The surface covered by this antibody Fv was a short helix and its neighbouring loops on an XRE-family transcriptional regulator from Nitrobacteraceae. It offered an acidic and a basic side chain one helical turn apart, some hydrophobic patches and exposed backbone.

Target sequence: MVNVAAPIITPAQLRAARAWLGWTQMELSARAGVSKRPIVRYELGRSVPHPETLAALQRALESAGIRFHFVGMMGKGISVL

Starting Fv: VH: QVQLQQSGTELMRPGASVKISCKAFGYTFTTFLMNWMKQRPGQGLDWIGYIIPSSGRTTNNRKFKGKATLTVDRSSSTAYMELSSLTSEDSAVYYCARDGIRGFYLEYWGQGTLVTVSA VL: DIVLTQSPTYLAVSLGQRATISCRASESVDYEGFKRLHWYQQKPGQPPKLLIYRASNLQSGIPARFSGSGSRTDFTLTINPVETDDVATYYCQQSLNLTSTFGSGTKLEIK

A model of the two together, with the target as the first chain:
């Protein structure tokens, strides 16, 4: 069972981080090792990916120098290292 | 300092298989894609494909499907390429190269591995 | 597949002069303002070395006499001034959609 106490990146944060790096959704898919469909659907607000998929997306973006900011559980922005 | 160290020269007979290694140093192996290229003597560069070290997934150039198989050993930070059913057309220098994080340019290259296939 | 056409195939330039190498793509390699066209130098017996990434960004350690420009389908590598160390073959590469295609190369020689 996944502990949901940790904040979840938002579609806006995902889109902003990907755009900062110049990655297409396909390129993010490759780097995170997940299929493209969950990314496309999340950015459109159509569905929320499984926690494992969100974690993989976040790890890939953080490994590339993105830092995600939260106030409590609310995503508030990104910065770059 | 980022470095890719490839295995040495291979002298092979037609029909055999050969496995080339590319050991990575100086960075987190699973963060970047590993690409492979072929260059025949006096010729340009052909992209063979890449492997995603974190998942083991690959994308190969259609020209090399069935010819080249890409794998990794994450514990040793080593990428491998196996060439099967060797012919004289496979005689070339083969390079591994790590991409750049922002655009899949080929930032660091191995020194190359010469494969010679002779009768 | 995106075809990259380099010109000229052979280029002879006097020391101290400007060398200009062209790479034309069969379709745009721009995506959301990011140009997926890169330049490499290769000397005999050595692997290629990255010079310019994303059309115009100079790789760390590369002399400022190398520069790149262009967008969409038309890209240029400029070497100014040409020095003896620049005798090499130059390749362009596109990386759109996680696939790579290389130009056929331009050999630079000193007159």
């Amino acid at each position: 069972m996944v502990n949901v106490a940790a904040p979840i990146i938002t579609p806006a944060q995902l889109r902003a981080a990907r755009a900062w790096l110049g990655w297409t959704q396909m390129e993010l898919s490759a780097r995170a090792g997940v299929s493209k469909r969950p990314i496309v659907r999340y950015e459109l607000g159509r569905s929320v990916p499984h926690p494992e998929t969100l974690a993989a997306l976040q790890r890939a973006l953080e490994s590339a120098g993105i830092r995600f900011h939260f106030v409590g559980m609310m995503g508030k922005g990104i910065s770059v290292l | 300092q980022v470095q890719l160290q490839q295995s040495g020269t291979e002298l092979m007979r037609p029909g055999a298989s050969v496995k080339i290694s590319c050991k990575a140093f100086g960075y987190t192996f699973t963060t970047f894609l590993m690409n492979w290229m072929k260059q025949r003597p006096g010729q340009g560069l052909d992209w063979i494909g890449y492997i995603i070290p974190s998942s083991g997934r690959t994308t190969n150039n259609r020209k090399f499907k069935g010819k080249a198989t890409l794998t990794v050993d994450r514990s040793s930070s080593t990428a491998y390429m196996e060439l099967s059913s060797l012919t004289s057309e496979d005689s070339a220098v083969y390079y591994c190269a790590r991409d750049g994080i922002r655009g899949f340019y080929l930032e660091y290259w191995g020194q190359g591995t010469l494969v010679t296939v002779s009768a | 597949d995106i075809v990259l056409t380099q010109s000229p195939t052979y280029l002879a330039v006097s020391l101290g002069q400007r060398a200009t190498i062209s790479c034309r793509a069969s379709e745009s390699v721009d995506y959301e303002g990011f140009k997926r066209l890169h330049w490499y130098q290769q000397k005999p017996g050595q692997p290629p070395k990255l010079l310019i990434y994303r059309a115009s960004n100079l790789q760390s350690g590369i002399p400022a006499r190398f520069s790149g420009s262009g967008s969409r389908t038309d890209f240029t590598l400029t070497i100014n001034p040409v020095e003896t160390d620049d005798v090499a073959t130059y390749y362009c590469q596109q990386s759109l959609n996680l696939t790579s295609t290389f130009g056929s190369g331009t050999k630079l020689e000193i007159k």

All structures and binding outcomes here were computed predictions, and none was checked by experiment. Numbering runs sequentially along each chain. Binder residues carry a VH or VL label, and unlabelled residues belong to the target. Each candidate was made from the parent, the best design up to that point.

## Candidate 1: VL Tyr31Gln and VL Leu98Tyr

VL Tyr31 in CDR-L1 rested against the target's Thr24, while VL Leu98 in CDR-L3 covered Met26, Glu27 and Ala30 on the helix. The pair of mutations was predicted to be strongly affinity-reducing. No reliable complex emerged, so contacts could not explain the loss or assign it to either mutation.

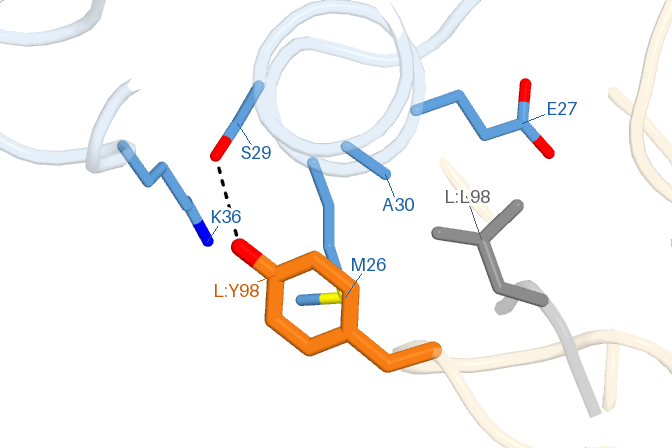
VL Leu98Tyr is shown near Met26, Glu27 and Ala30, with the old side chain gray, the new one orange and target residues blue. Each close-up shows one of several predicted models, with close polar atoms joined by dashes; the discussion ignores those that don't recur across predictions.

## Candidate 2: VH Asp99Lys

VH Asp99 in CDR-H3 formed a salt bridge with Arg31. In the prediction, the lysine variant looked like a far worse binder than the parent. It could not be placed with confidence, plausibly because reversing the charge turned attraction to Arg31 into repulsion.

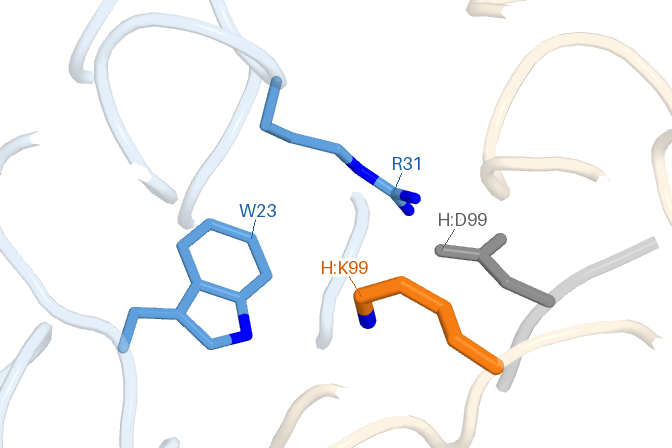
VH Asp99Lys is shown with the target's Trp23 and Arg31.

## Candidate 3: VH Asp99Leu and VH Arg102Thr

VH Asp99 paired with Arg31, and VH Arg102 touched Leu21 and hydrogen-bonded to the Trp20 backbone. The Fv carrying both mutations was predicted to underperform the parent. VH Leu99 lay against Arg31 without pairing with its charge, while VH Thr102 kept Leu21 and exchanged the Trp20 bond for a backbone bond to Trp23. The missing salt bridge probably contributed, although other contacts also shifted.

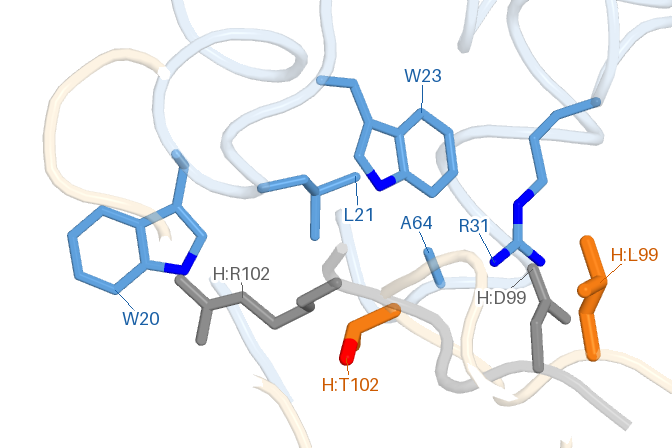
VH Asp99Leu and VH Arg102Thr appear with Trp20, Leu21, Trp23 and Arg31.

## Candidate 4: VL Tyr31His and VL Arg36Tyr

VL Tyr31 touched Thr24, and VL Arg36 made both a salt bridge with Glu27 and a hydrogen bond to the Gly22 backbone. The computed effect was strongly affinity-reducing. There was no dependable structure to inspect, but tyrosine's inability to balance the charge of Glu27 was a plausible cause.

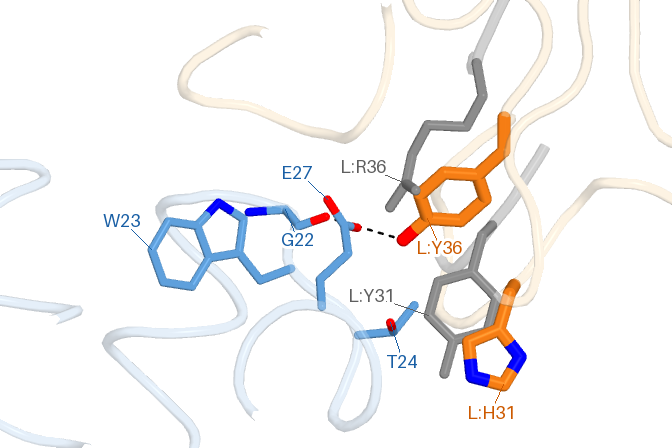
VL Tyr31His and VL Arg36Tyr appear with Gly22, Thr24 and Glu27.

## Candidate 5: VH Phe104Gly

VH Phe104 in CDR-H3 lay across Glu27 and Arg31. As modelled, the glycine variant looked like neither a better nor a worse binder than the parent. The position lost steady contact with the target, and some other contacts went too. However, VH Leu33 met Arg31 and VL Asn97 hydrogen-bonded to Thr24 and Glu27, which may have compensated.

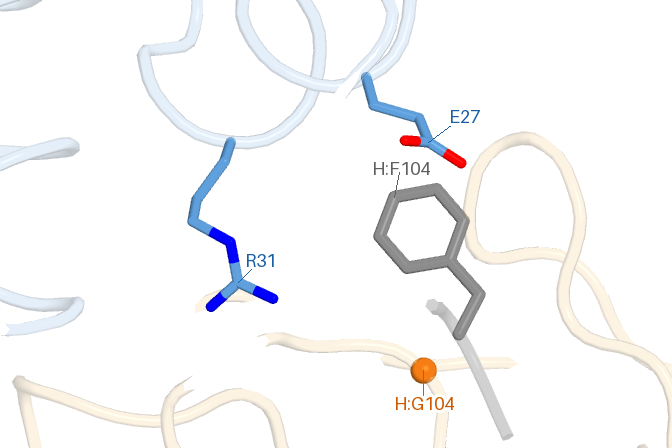
VH Phe104Gly is shown beside Glu27 and Arg31.

## Candidate 6: VH Phe104Leu

The same ring over Glu27 and Arg31 became an aliphatic side chain. This Fv matched the parent in predicted binding. VH Leu104 retained the Glu27 contact, and VH Leu33 again met Arg31. Together with the glycine result, this suggested that the ring was dispensable in this parent.

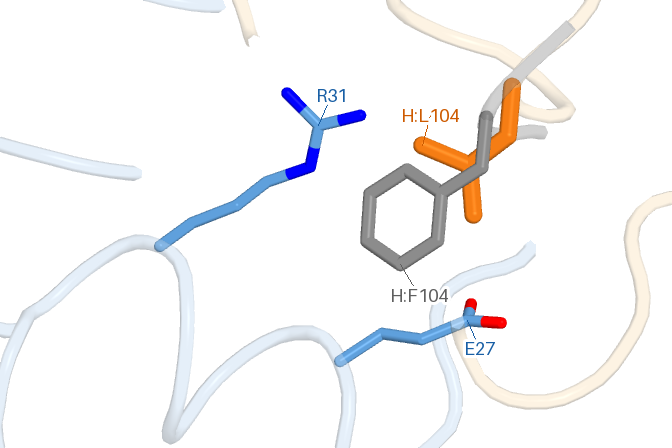
VH Phe104Leu is shown beside Glu27 and Arg31.

## Candidate 7: VH Arg57Lys

VH Arg57 in CDR-H2 hydrogen-bonded to the Gly33 backbone. The mutation was predicted to be affinity-neutral. The shorter lysine only grazed Gly33, implying that this hydrogen bond had contributed little.

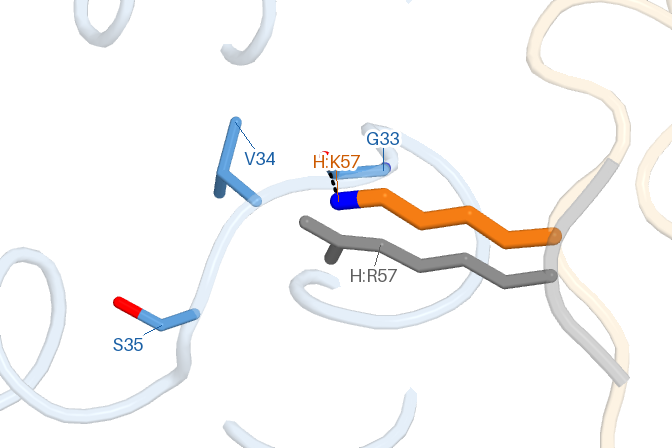
VH Arg57Lys appears with Gly33, Val34 and Ser35.

## Candidate 8: VH Leu33Glu and VL Leu98Ile

VH Leu33 in CDR-H1 brushed Arg31, and VL Leu98 covered Met26, Glu27 and Ala30. The modelled variant looked like a worse binder than the parent. VH Glu33 formed no salt bridge with Arg31, and VL Ile98 lost Ala30. An unpaired charge near an interface is costly to strip of water, so either that or poorer packing could have been responsible.

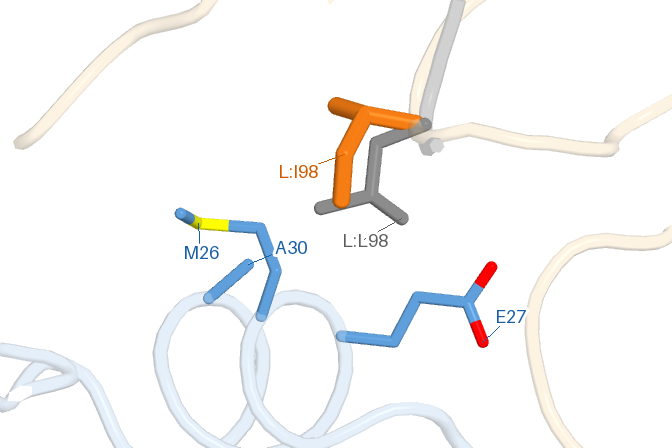
VL Leu98Ile is shown with Met26, Glu27 and Ala30.

## Candidate 9: VH Leu33Phe and VL Tyr31Phe

VH Leu33 scarcely reached Arg31, while VL Tyr31 leaned on Thr24. With phenylalanine at both positions, the Fv was expected to bind about as well as the parent. VH Phe33 packed against Ala30 and Arg31, a gain perhaps offset by VH Phe104 leaving Glu27. VL Phe31 still met Thr24, so that contact did not need the hydroxyl.

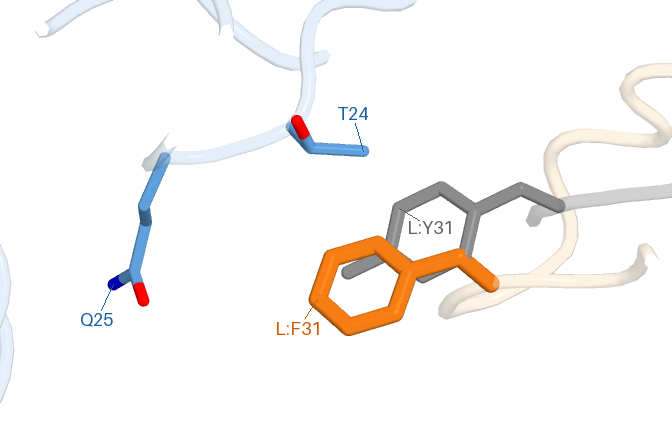
VL Tyr31Phe appears with Thr24 and Gln25.

## Candidate 10: VL Arg36Gly and VL Ser95Thr

VL Arg36 held Glu27 and the Gly22 backbone, while VL Ser95 in CDR-L3 just reached Glu27. The prediction classed the pair as strongly affinity-reducing and gave no trustworthy binding geometry. As in candidate 4, losing the positive charge at VL 36 was the likely cause, though neither candidate isolated it.

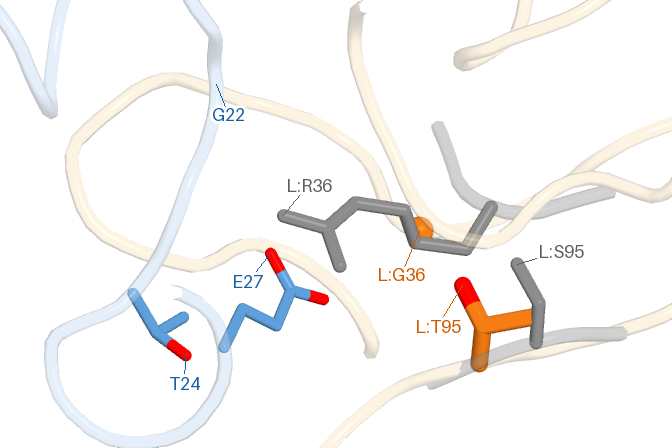
VL Arg36Gly and VL Ser95Thr are shown with Gly22, Thr24 and Glu27.

## Candidate 11: VH Ile52Val and VH Ser55Thr

In CDR-H2, VH Ile52 sat against Ala30, and VH Ser55 had no lasting target contact. The variant looked like a better binder in the prediction and became the parent.

The smaller VH Val52 only skimmed Ala30 and Gly33, while VH Thr55, with its extra methyl group, settled against Gly33. Arg31 gained a hydrogen bond from the VH Thr31 backbone and packing from VH Phe32. VH Arg102 released Trp20 and took over from VH Ile101 in bonding to Trp23. The two mutations together may have let VH seat better around the end of the helix.

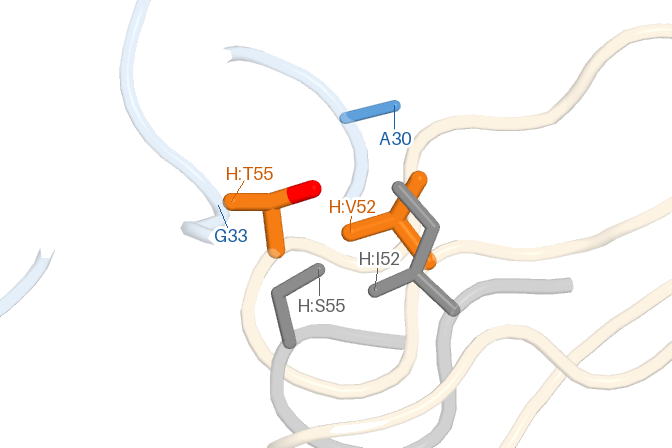
VH Ile52Val and VH Ser55Thr appear with Ala30 and Gly33.

## Candidate 12: VH Thr31Phe and VH Arg57Asn

VH Thr31 bonded to Arg31 through its backbone, and VH Arg57 now only brushed Val34. The Fv with these mutations matched the new parent in computed binding. VH Phe31 kept the backbone bond and reached Arg59 and Ser63, while VH Asn57 grazed Gly33. The contacts did not explain why the added packing brought no benefit.

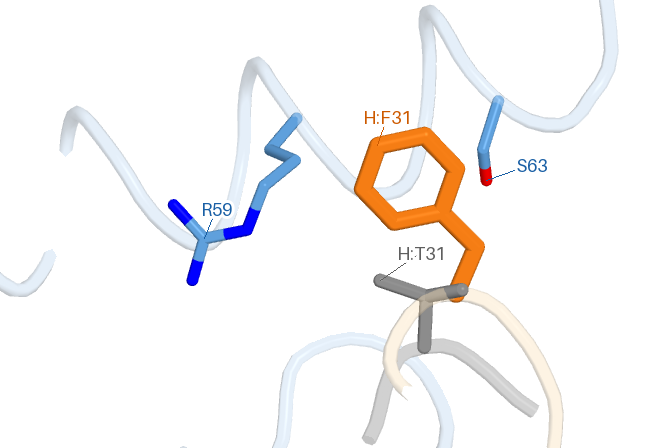
VH Thr31Phe is shown with Arg59 and Ser63.

## Candidate 13: VH Phe32Tyr and VH Arg102Ser

VH Phe32 lay against Arg31. VH Arg102 touched Leu21, bonded through its own backbone to Trp23 and hydrogen-bonded to the backbones of Ala64 and Leu81. The pair was predicted to be affinity-reducing. VH Tyr32 hardly met Arg31, and VH Ser102 bonded only to the Leu21 backbone. Serine's short reach and the looser hold on Arg31 could both have mattered.

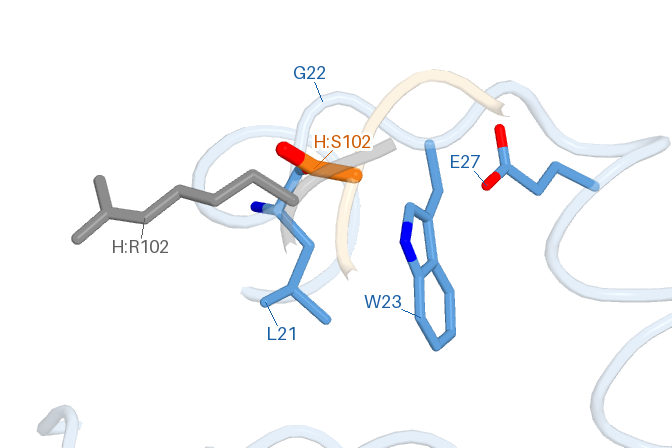
VH Arg102Ser appears with Leu21, Gly22, Trp23 and Glu27, with the old binder laid onto the new pose.

## Candidate 14: VH Phe32Ser and VH Ser54Gly

VH Phe32 flanked Arg31, while VH Ser54 lightly touched Ala32 and Gly33. As modelled, this variant looked like a poorer binder than the parent. VH Ser32 only grazed Arg31, and VH Gly54 made no stable contact. Arg31 gained a backbone bond from VH Gly103 but lost those from VH Thr31 and VH Ile101. Candidate 13 had lost the same bonds, hinting that VH Phe32 helped position Arg31.

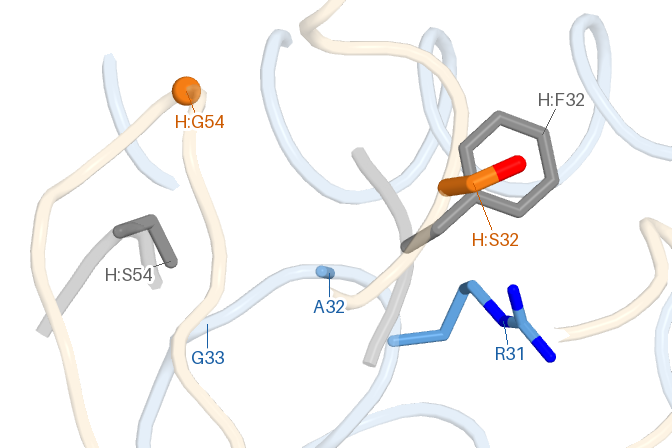
VH Phe32Ser and VH Ser54Gly are shown with Arg31, Ala32 and Gly33.

## Candidate 15: VL Ser95Tyr

VL Ser95 made only marginal contact with Glu27. The Fv carrying tyrosine was predicted to outperform the parent, and the mutation was kept. VL Tyr95 itself remained marginal, but nearby VL Asn97 gained a backbone hydrogen bond to Glu27. The benefit was probably indirect, perhaps because the larger side chain braced CDR-L3.

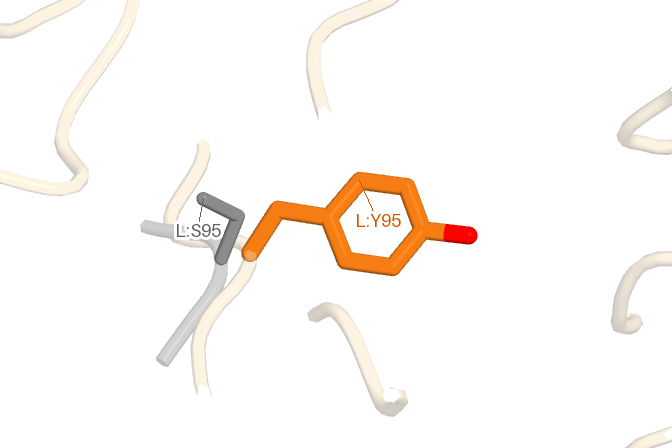
VL Ser95Tyr is shown with no target residue close enough to be drawn.

## Candidate 16: VH Ile101Phe and VL Leu96Phe

VH Ile101 touched Ala64 and bonded to Arg31 through its backbone, while VL Leu96 skimmed Glu27. The computed effect was affinity-enhancing, and this candidate became the parent.

VH Phe101 preserved the backbone bond and spread over Ser63, Ala64 and Gly65. VL Phe96 and VL Asn97 packed against Thr24, and VH Leu33 and VL Leu98 closed onto Ala30. Broad rings probably covered these small target residues more fully, although the gain could not be divided between the mutations.

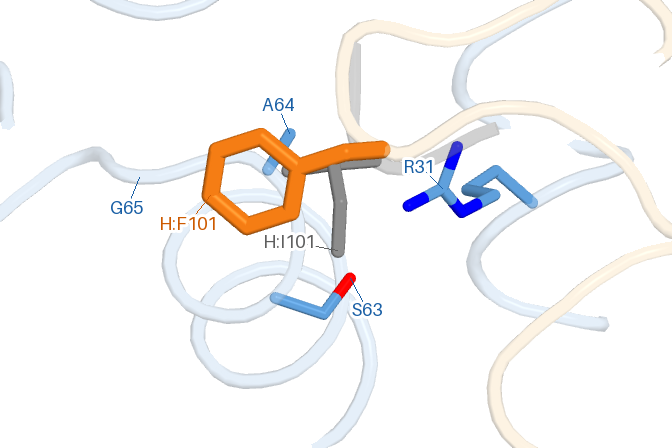
VH Ile101Phe appears with Arg31, Ser63, Ala64 and Gly65.

## Candidate 17: VL Arg36Lys and VL Leu98Ser

VL Arg36 still engaged Gly22 and Glu27, and VL Leu98 lay over Met26, Glu27 and Ala30. The variant's predicted binding looked neither better nor worse than the parent's. VL Lys36 preserved both the hydrogen bond and the salt bridge, supporting the idea that positive charge was what mattered there. VL Ser98 barely reached the helix, a loss possibly balanced by new contacts from VH Phe104 and VL Tyr31.

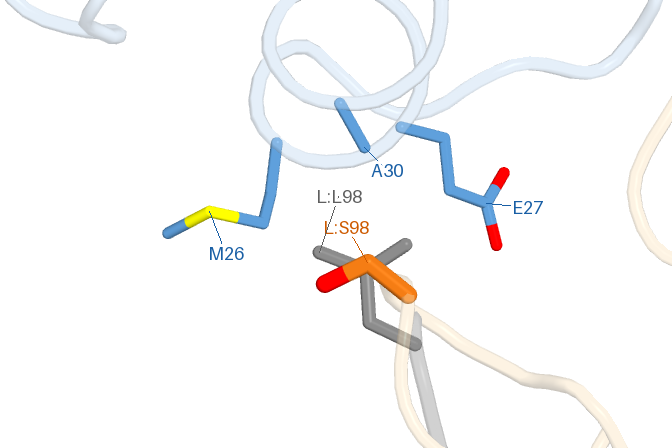
VL Leu98Ser is shown with Met26, Glu27 and Ala30.

## Candidate 18: VH Asp99Gln and VL Asn97His

VH Asp99 paired with Arg31. VL Asn97 packed against and hydrogen-bonded to Thr24, and its backbone bonded to Glu27. This Fv was predicted to underperform the parent by a wide margin. VH Gln99 made no persistent contact, and VL His97 merely brushed Glu27. Losing polar anchors on both chains at once probably explained the size of the drop.

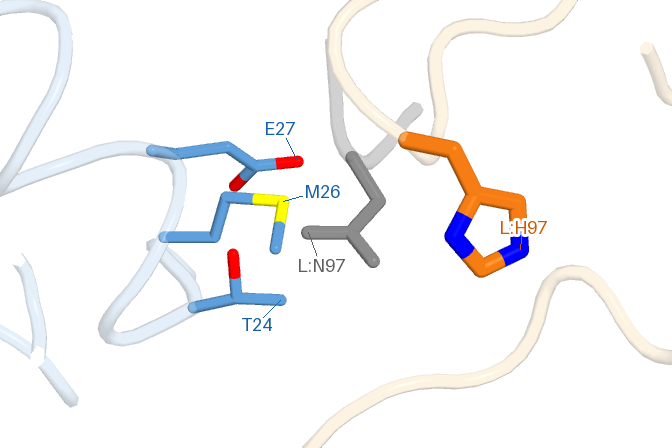
VL Asn97His appears with Thr24, Met26 and Glu27.

## The resulting design

Candidate 16 was the best overall, with predicted binding far better than that of the starting Fv and a confidently modelled interface. It carried VH Ile52Val, VH Ser55Thr, VH Ile101Phe, VL Ser95Tyr and VL Leu96Phe.

Final Fv: VH: QVQLQQSGTELMRPGASVKISCKAFGYTFTTFLMNWMKQRPGQGLDWIGYIVPSTGRTTNNRKFKGKATLTVDRSSSTAYMELSSLTSEDSAVYYCARDGFRGFYLEYWGQGTLVTVSA VL: DIVLTQSPTYLAVSLGQRATISCRASESVDYEGFKRLHWYQQKPGQPPKLLIYRASNLQSGIPARFSGSGSRTDFTLTINPVETDDVATYYCQQYFNLTSTFGSGTKLEIK

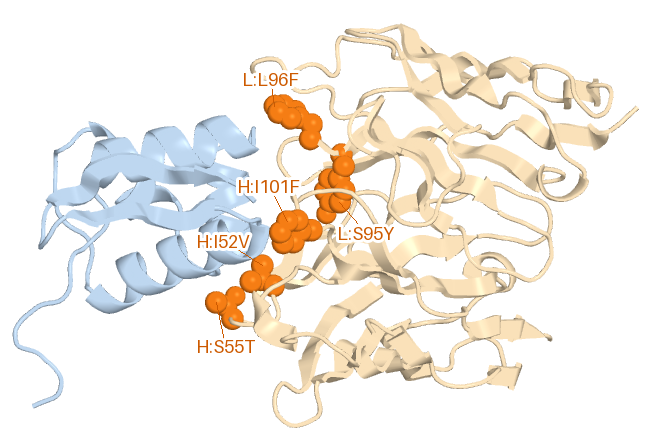
The whole final complex is shown with the target pale blue, the binder pale orange and the side chains that differ from the start as orange spheres.

## What this target wanted from a binder

Above all, the predictions favored a charged partner on each side: aspartate at VH 99 for Arg31, and arginine or lysine at VL 36 for Glu27 and the Gly22 backbone. Around these, they favored phenylalanine at VH 32 against Arg31, a long hydrogen-bond donor such as arginine at VH 102, and asparagine at VL 97 beside Thr24. Most of these preferences were inferred from paired mutations.

The predicted gains came from adjusting shape around those anchors: valine and threonine together at VH 52 and VH 55, phenylalanines together at VH 101 and VL 96, and tyrosine at VL 95. VH 57 and VH 104 tolerated change.

The predictions argued against reversing the charge at VH 99, neutralizing either salt bridge or shortening VH 102. More tentatively, they disfavored glutamate at VH 33, tyrosine or isoleucine at VL 98, and glutamine or histidine in place of the tyrosine at VL 31.